A protein surface that mixes greasy side chains with charged ones asks two things of a binder. It has to cover the nonpolar groups, and it has to leave each charge with either water or a suitable partner. The target here, a BlaI family transcriptional regulator from the Bacteroidota/Chlorobiota group, posed that problem on a largely helical surface.

Target sequence: MRNPLTPLGGTEMEVLRHVWALGRATVREVHDRIQSDRRLAYTTVMTVMKNLAEKDYLAYERDGQTYVYTAKRRPEDVRGSVLSGILDKVFGGDPASLVQTLVDADLSDADRQRLRAIVDGFDAPEASGAPDPSDDA

The starting design was a helical minibinder of 82 residues: SPLPPGEMSPEELEAFLAKMEAIIALALETSSAEEAFEILNQLEFILDTLMAQTTSEKGKEILEKGYRMLEAAREIVRARAQ

Predicted starting complex, target first:
């Protein structure tokens, strides 16, 4: 039996990104990198890395007196798992219920226009579907 | 010459952004503010991992559109929470 990857919290995702960047990482090395962004206790980083190993995202081995962690999962595999979780949240449940929820949604005309602008603005601000940006002056 | 292993092409990145855009639009219509922020944070994590693996200038430009999309979505959610 194969289980899907266990969901990750925000701090776990942050730590995992640092392990990927380092390749082979000690708790101290990950802690040092995180401290450049924000304060987080050393023991919190240690606990998170142990939890990630328990969740099958990291492996570790002893190198003398120190544990060295490596990622068991590639970024692309974790992205797939995270994306699947998002899709389950957004499209989960009965498809008929999803359709009814969208019909029942009470959006103002302004909100509908803002959503449309996000969707339309994805390709380019001035020319939706434009073939070549160099044609714009 | 081919891209480094694991790097998505600009075409693949455009396809991902189109999917992300649809996810955001639906989340804004159907999710609570708290759940919408959580989804946006998870999408940002995905963009961060893609950016770290992207060397092409075109790929980076495409991903920057994704970050702008997330910023706009957060503003909408924030305004609704007022």
């Amino acid at each position: 039996m194969r289980n899907p990857l266990t969901p990750l919290g925000g701090t776990e995702m942050e730590v995992l990104r640092h392990v990927w960047a380092l390749g082979r990482a000690t708790v101290r090395e990950v802690h040092d990198r995180i401290q450049s962004d924000r304060r987080l206790a050393y023991t919190t980083v240690m606990t998170v890395m142990k939890n990630l190993a328990e969740k099958d995202y990291l492996a570790y081995e002893r190198d003398g007196q120190t544990y060295v962690y490596t990622a068991k999962r590639r970024p692309e595999d974790v992205r797939g798992s995270v994306l699947s979780g998002i899709l389950d949240k957004v499209f989960g449940g009965d498809p008929a219920s999803l359709v009814q929820t969208l019909v029942d949604a009470d959006l103002s005309d302004a909100d509908r226009q803002r959503l449309r602008a996000i969707v339309d603005g994805f390709d380019a601000p001035e020319a939706s579907g434009a073939p070549d940006p160099s044609d714009d002056a | 010459s081919p891209l480094p292993p694991g790097e998505m092409s600009p075409e693949e990145l455009e396809a991902f952004l189109a999917k992300m855009e649809a996810i955001i639009a639906l989340a804004l219509e159907t999710s609570s503010a708290e759940e919408a922020f959580e989804i946006l944070n998870q999408l940002e994590f995905i963009l961060d991992t893609l950016m770290a693996q992207t060397t092409s200038e075109k790929g980076k430009e495409i991903l920057e559109k994704g970050y702008r999309m997330l910023e706009a979505a957060r503003e909408i959610v924030r305004a609704r929470a007022q």

Each new design applied one or two substitutions to the running best. All structures and binding effects described here were computed, and none was measured in a laboratory.

## Design 1: Glu21 and Ile39

The pair p.Glu21Met/p.Ile39Leu was predicted to bind far worse than the starting design. Binder Glu21, in helix 1, had rested against target Val119, and binder Ile39, in helix 2, against target Ile86. The variant could not be placed reliably on the target, so its contacts were unknown, and neither substitution could be blamed alone.

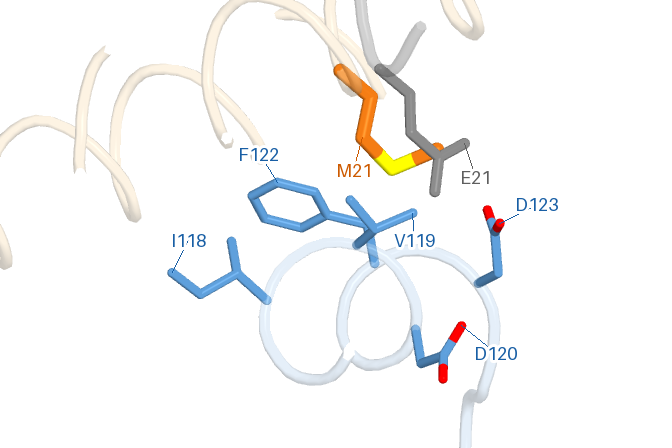
The p.Glu21Met substitution near target Val119 and Phe122, with the old side chain gray, the new one orange and target residues blue. Dashes in these pictures mark polar contacts in a single prediction; the text goes by what most predictions agree on, which may be fewer bonds.

## Design 2: Leu26

The substitution p.Leu26Arg was expected to enhance affinity greatly, and it became the running best. In helix 1, leucine had touched target Val90, Phe91 and Leu102. Arginine kept Val90 and Phe91 as the binder settled into a different position. Its long carbon stem may have preserved nonpolar contact while its charged tip stayed hydrated, though that hardly explained so large a gain.

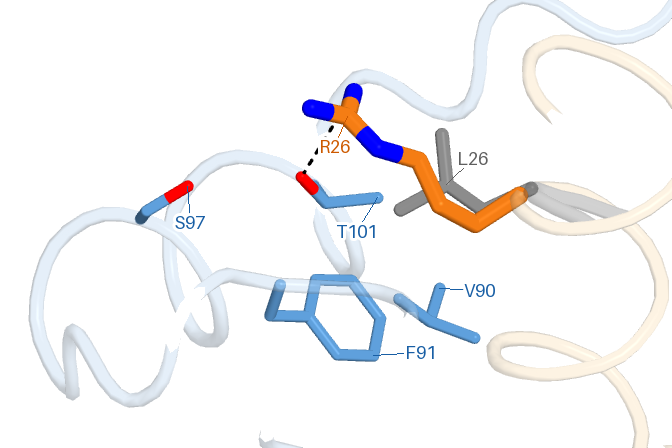
The p.Leu26Arg substitution with target Val90, Phe91, Ser97 and Thr101, the old binder overlaid on the new pose.

## Design 3: Leu43 and Glu75

The calculation strongly disfavored p.Leu43Ala/p.Glu75Met. Binder Leu43 had leaned on target Ile86, whereas Glu75 in helix 3 had no consistent partner on the target. No dependable complex emerged for the variant. Stripping hydrophobic bulk from position 43 was the likelier cause, but it was not tested separately.

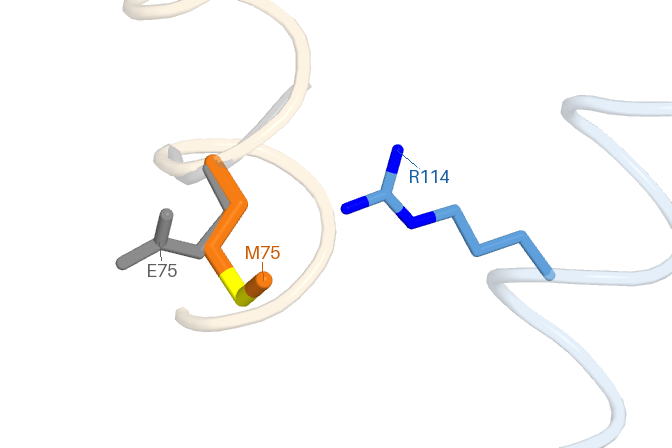
The p.Glu75Met substitution near target Arg114, the variant overlaid on the earlier pose.

## Design 4: Ile76

Introducing p.Ile76Arg was expected to hurt badly. This helix 3 isoleucine had met target Leu115 in the running best, and with arginine the binder's placement became uncertain. Forcing a charge against a hydrophobic partner could have carried a steep cost in lost hydration.

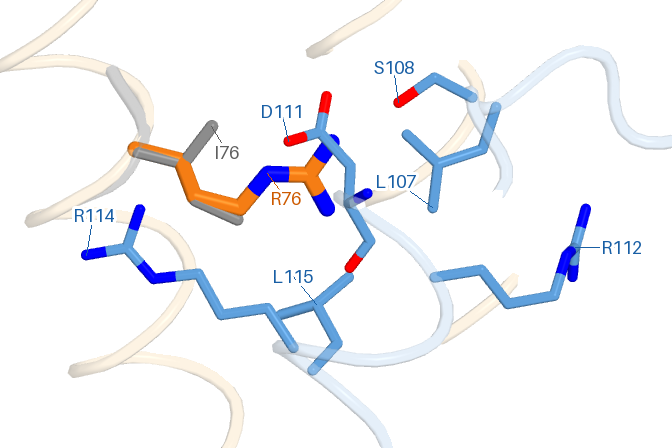
The p.Ile76Arg substitution near target Asp111, Arg114 and Leu115, the variant overlaid on the earlier pose.

## Design 5: Phe45 and Arg68

Together, p.Phe45Ser/p.Arg68Lys were computed to be highly unfavorable. Binder Phe45 had nestled among target Met13, Arg17, Trp20, Val78 and Val82, while Arg68 in helix 3 made no lasting target contact. The variant had no reliable binding mode, probably because a small, polar serine could not fill the space left by the ring.

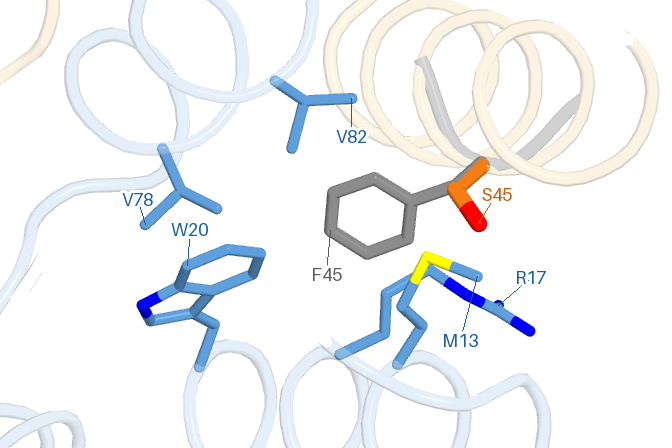
The p.Phe45Ser substitution among target Met13, Arg17, Trp20, Val78 and Val82, the variant overlaid on the earlier pose.

## Design 6: Leu50

With p.Leu50Tyr, the design was predicted to bind better, and Tyr50 joined Arg26 in the running best. Both the old and new helix 2 side chains lay against target Arg79. An aromatic ring offers arginine a broad, electron-rich face, which may have made tyrosine the better neighbor.

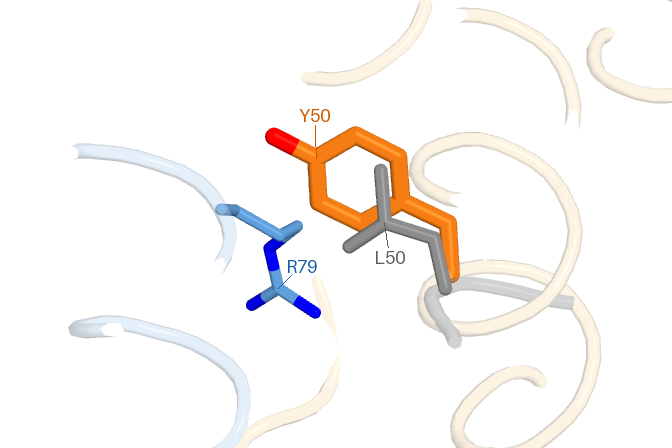
The p.Leu50Tyr substitution beside target Arg79.

## Design 7: Ile23

The substitution p.Ile23Tyr was expected to reduce affinity sharply. From helix 1, isoleucine had contacted target Ile86 and Leu87. Tyrosine kept Leu87 but exchanged Ile86 for Leu83 and Phe91. Its bulk or its hydroxyl group may have fitted poorly in these oily surroundings.

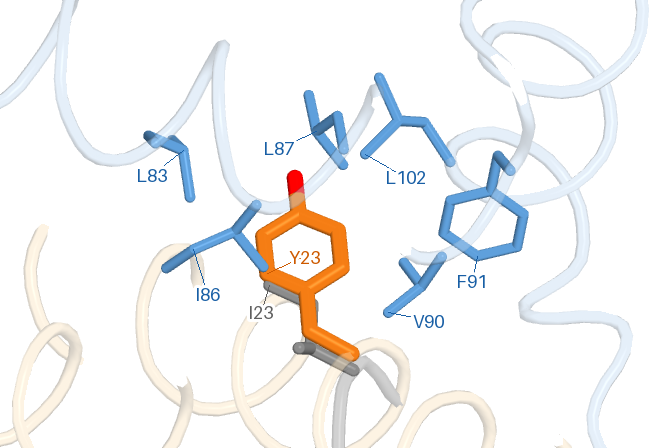
The p.Ile23Tyr substitution among target Leu83, Ile86, Leu87 and Phe91.

## Design 8: Asp48 and Gln53

The pair p.Asp48Gln/p.Gln53Glu was favored by the calculation, and both substitutions were carried forward. Binder position 48 stayed against target Arg17, trading a salt bridge for a hydrogen bond. Further along helix 2, position 53 made the opposite trade with target Arg79, gaining a salt bridge despite the nearby negative charge of target Glu76. The new ion pair may have outweighed that repulsion, but the binder also moved, and the credit could not be divided.

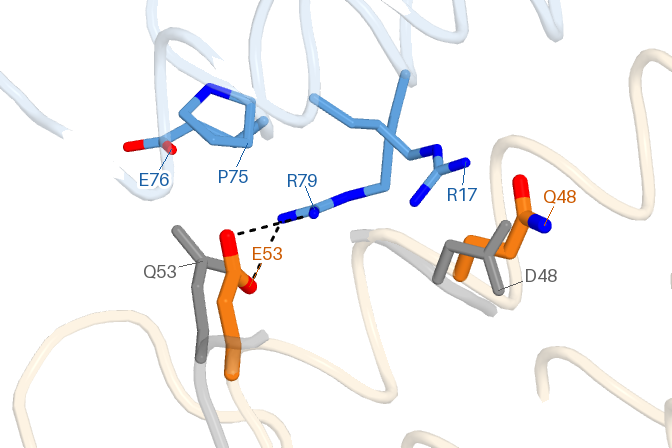
The p.Asp48Gln/p.Gln53Glu substitutions with target Arg17, Pro75, Glu76 and Arg79.

## Design 9: Glu53

The p.Glu53Val design was predicted to bind much worse. Valine could not replace the salt bridge to target Arg79 and found no stable contact. As the binder moved, its Phe45 left target Arg17, and its Arg26 lost a hydrogen bond that the running best made to the backbone of target Val90. Glutamate may therefore have helped to position the whole binder.

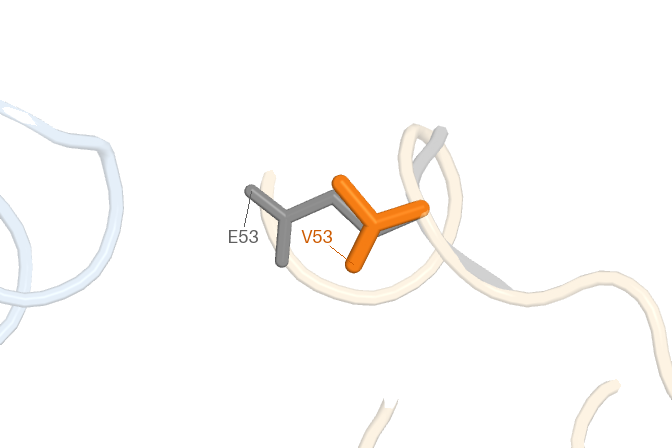
The p.Glu53Val substitution, the old binder overlaid on the new pose, with no target residue near enough to draw.

## Design 10: Gln48 and Glu53

Combining p.Gln48Ser/p.Glu53Tyr was computed to be very unfavorable. Serine only grazed target Arg17, where glutamine had formed a hydrogen bond, and tyrosine lay on target Pro75 instead of pairing with Arg79. The repositioned binder brought its Ile39 against target Val90, but the added nonpolar contacts apparently could not repay the lost polar ones.

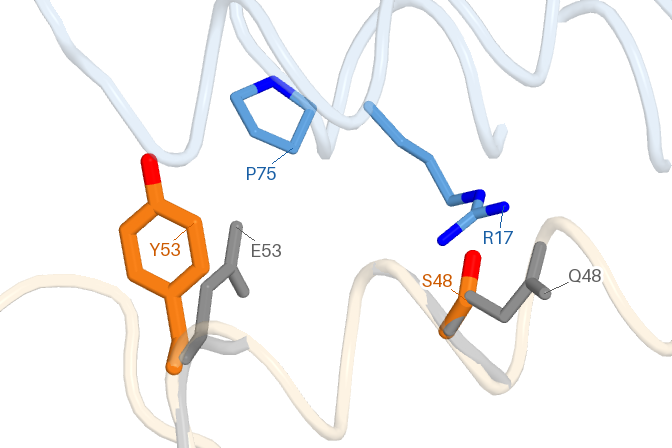
The p.Gln48Ser/p.Glu53Tyr substitutions with target Arg17 and Pro75, the old binder overlaid on the new pose.

## Design 11: Ile39

The substitution p.Ile39Val was expected to hurt considerably. Isoleucine had rested on target Lys89 in the running best, while valine met target Val90. Removing a single carbon was accompanied by a shift of the binder and loss of its Arg26 hydrogen bond, which may have mattered more than the local change.

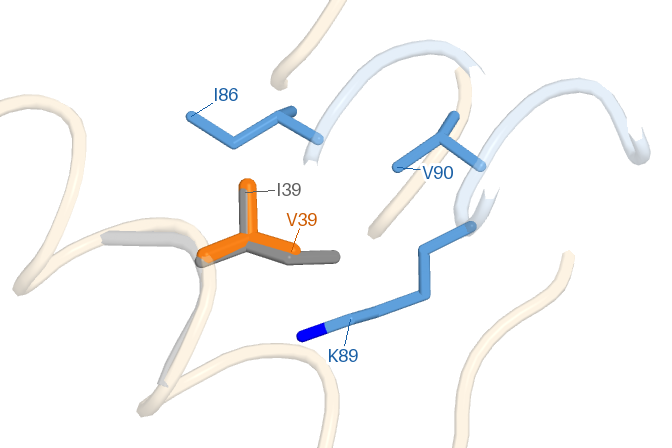
The p.Ile39Val substitution near target Ile86, Lys89 and Val90, the old binder overlaid on the new pose.

## Design 12: Ala27

The p.Ala27Met design was predicted to bind about equally well and was not kept. Although the binder moved, both alanine and methionine merely brushed target Val90 from helix 1. The longer side chain seemed to find nothing more to grip.

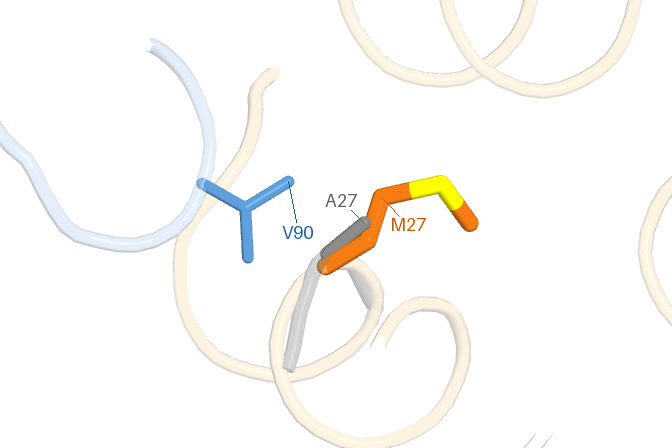
The p.Ala27Met substitution near target Val90, the old binder overlaid on the new pose.

## Design 13: Lys19 and Phe45

The pair p.Lys19Glu/p.Phe45Val was heavily disfavored by the calculation. Binder position 19 moved from target Leu107 to Leu102, and valine retained only target Met13 of the ring's former neighbors. The rearranged binder gained contacts, including a salt bridge from its Glu21 to target Arg116. However, its Arg26 and Gln48 lost their hydrogen bonds, and its Ile23 left target Leu87. As in design 5, removing Phe45 was the leading suspect.

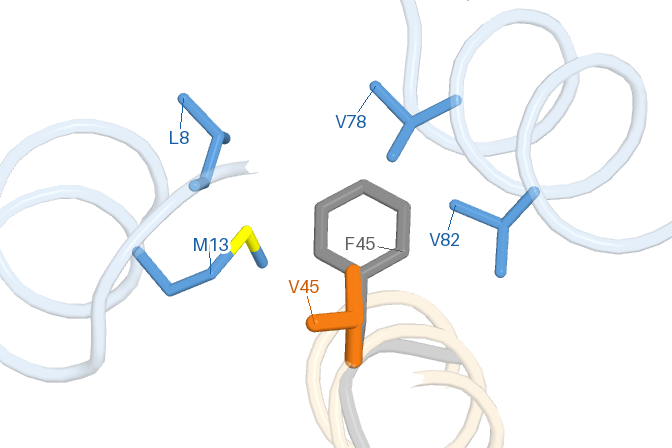
The p.Phe45Val substitution with target Leu8, Met13, Val78 and Val82, the old binder overlaid on the new pose.

## Design 14: Ile39

The substitution p.Ile39Met was computed to be roughly neutral, leaving the running best unchanged. Methionine contacted target Ile86 and Val90 in place of Lys89, and the shifted binder brought its Ala72 against target Ile118. Unlike valine, a long, flexible side chain may have let the interface adjust without sacrificing the Arg26 hydrogen bond.

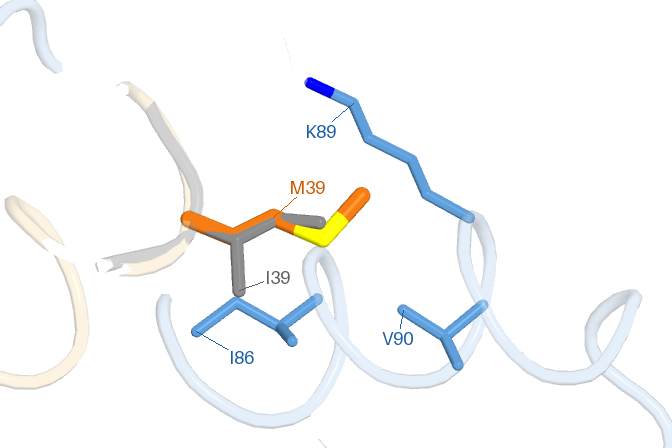
The p.Ile39Met substitution near target Ile86, Lys89 and Val90, the old binder overlaid on the new pose.

## Design 15: Gln48

Introducing p.Gln48Phe was expected to reduce affinity greatly. Phenylalanine touched target Met13, Arg17 and Trp20 but could not supply glutamine's hydrogen bond to Arg17. In the altered complex, binder Phe45 exchanged target Arg17 and Trp20 for Leu8, and binder Arg26 lost its hydrogen bond. The two rings seemed to compete for the same patch.

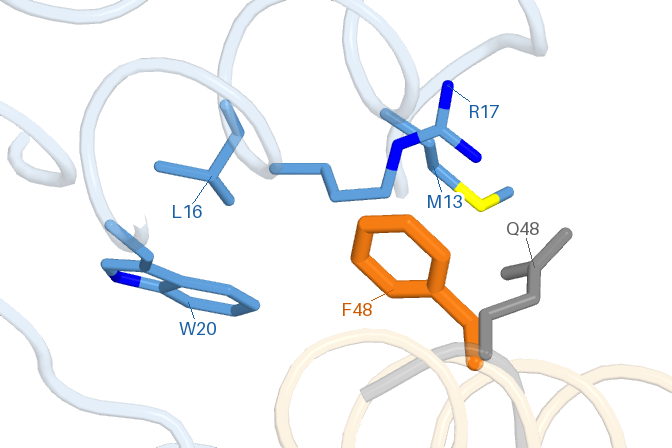
The p.Gln48Phe substitution with target Met13, Leu16, Arg17 and Trp20, the old binder overlaid on the new pose.

## Design 16: Lys19 and Glu53

With p.Lys19Pro/p.Glu53Arg, the design was predicted to bind far worse. Proline kept lysine's contact with target Leu107, but arginine gave up the salt bridge to target Arg79 and only skimmed Pro75. The binder moved, and its Arg26 hydrogen bond disappeared. Proline may have distorted helix 1, the reversed charge may have been repelled by Arg79, or both.

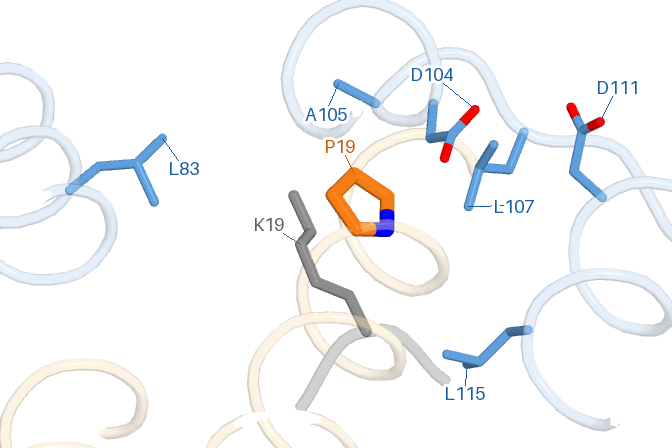
The p.Lys19Pro substitution near target Asp104, Ala105, Leu107 and Leu115.

## Design 17: Glu38 and Tyr50

The calculation strongly disfavored p.Glu38Val/p.Tyr50Lys. Binder Glu38 had formed a salt bridge with target Lys89, and binder Tyr50 had lain against target Arg79. Neither replacement held a consistent contact in the shifted complex. Both made helix 2 more positive, which plausibly suited these basic partners poorly.

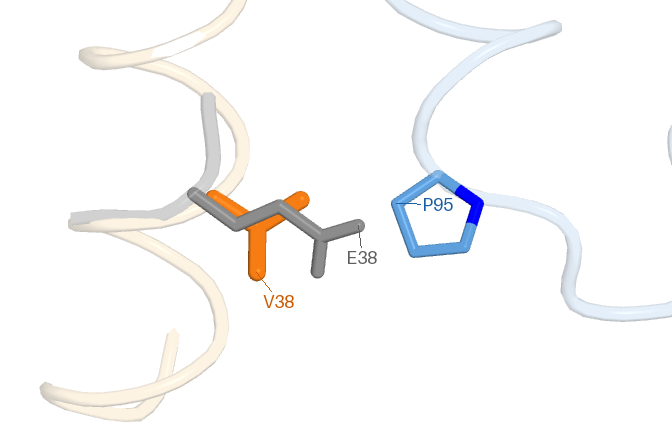
The p.Glu38Val substitution near target Pro95, the old binder overlaid on the new pose.

## Design 18: Gln48 and Tyr50

The pair p.Gln48Asp/p.Tyr50Met was expected to hurt. Aspartate replaced the hydrogen bond to target Arg17 with a salt bridge, and methionine, like tyrosine, contacted target Arg79. Yet the binder shifted and lost its Arg26 hydrogen bond. That loss or the missing ring might have accounted for the decline, although neither substitution was isolated.

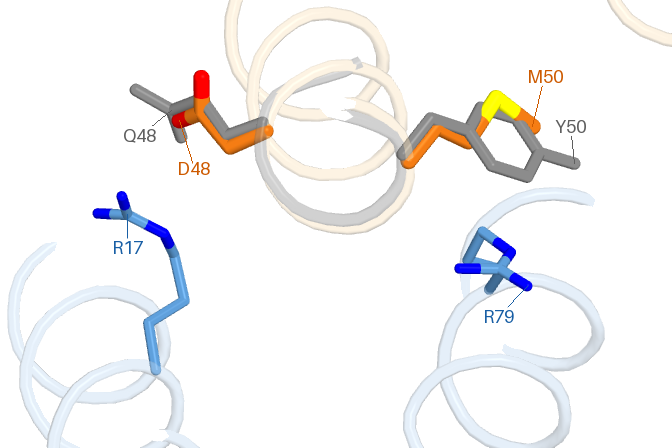
The p.Gln48Asp/p.Tyr50Met substitutions with target Arg17 and Arg79, the old binder overlaid on the new pose.

## The final design and its lessons

Design 8 was the overall best. It carried p.Leu26Arg/p.Asp48Gln/p.Leu50Tyr/p.Gln53Glu and was predicted to bind far better than the start, with a confidently modelled interface.

Final sequence: SPLPPGEMSPEELEAFLAKMEAIIARALETSSAEEAFEILNQLEFILQTYMAETTSEKGKEILEKGYRMLEAAREIVRARAQ

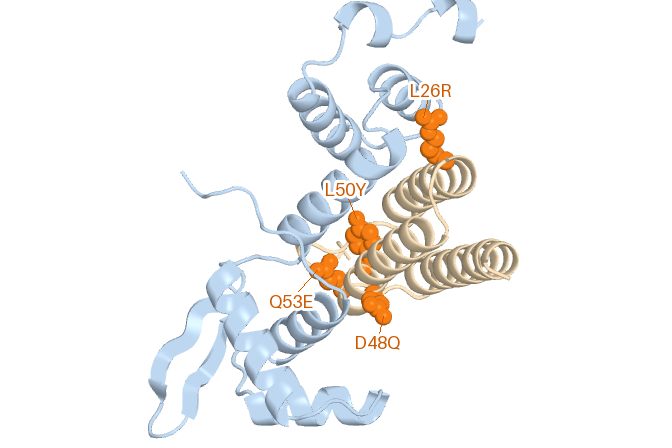
The final complex, with the target pale blue, the binder pale orange and side chains that differ from the start as orange spheres.

The predictions favored an interface carried mainly by helix 2. Its hydrophobic center placed an aromatic Phe45 among target Met13, Arg17, Trp20, Val78 and Val82, with binder Leu43 against target Ile86 and binder Ile46 against target Arg79, Val82 and Leu83. Position 39 accepted isoleucine or methionine.

Around that center, the favored design gave partners to the target's basic residues: Glu38 and Gln42 for Lys89, Gln48 for Arg17, and Thr49, an aromatic Tyr50 and an acidic Glu53 for Arg79. On helix 1, the predictions preferred isoleucine to tyrosine at 23 and arginine to leucine at 26. That arginine's hydrogen bond to the target Val90 backbone vanished in many, though not all, of the later disfavored designs.

The calculations argued against shrinking binder positions 39, 43 or 45, adding a ring at 23 or 48, removing the acid at 38 or 53, and placing arginine at 76. The evidence for 38, 43 and 45 came only from paired substitutions. Overall, the predictions favored side chains that complemented the target's charges while leaving the hydrophobic center undisturbed.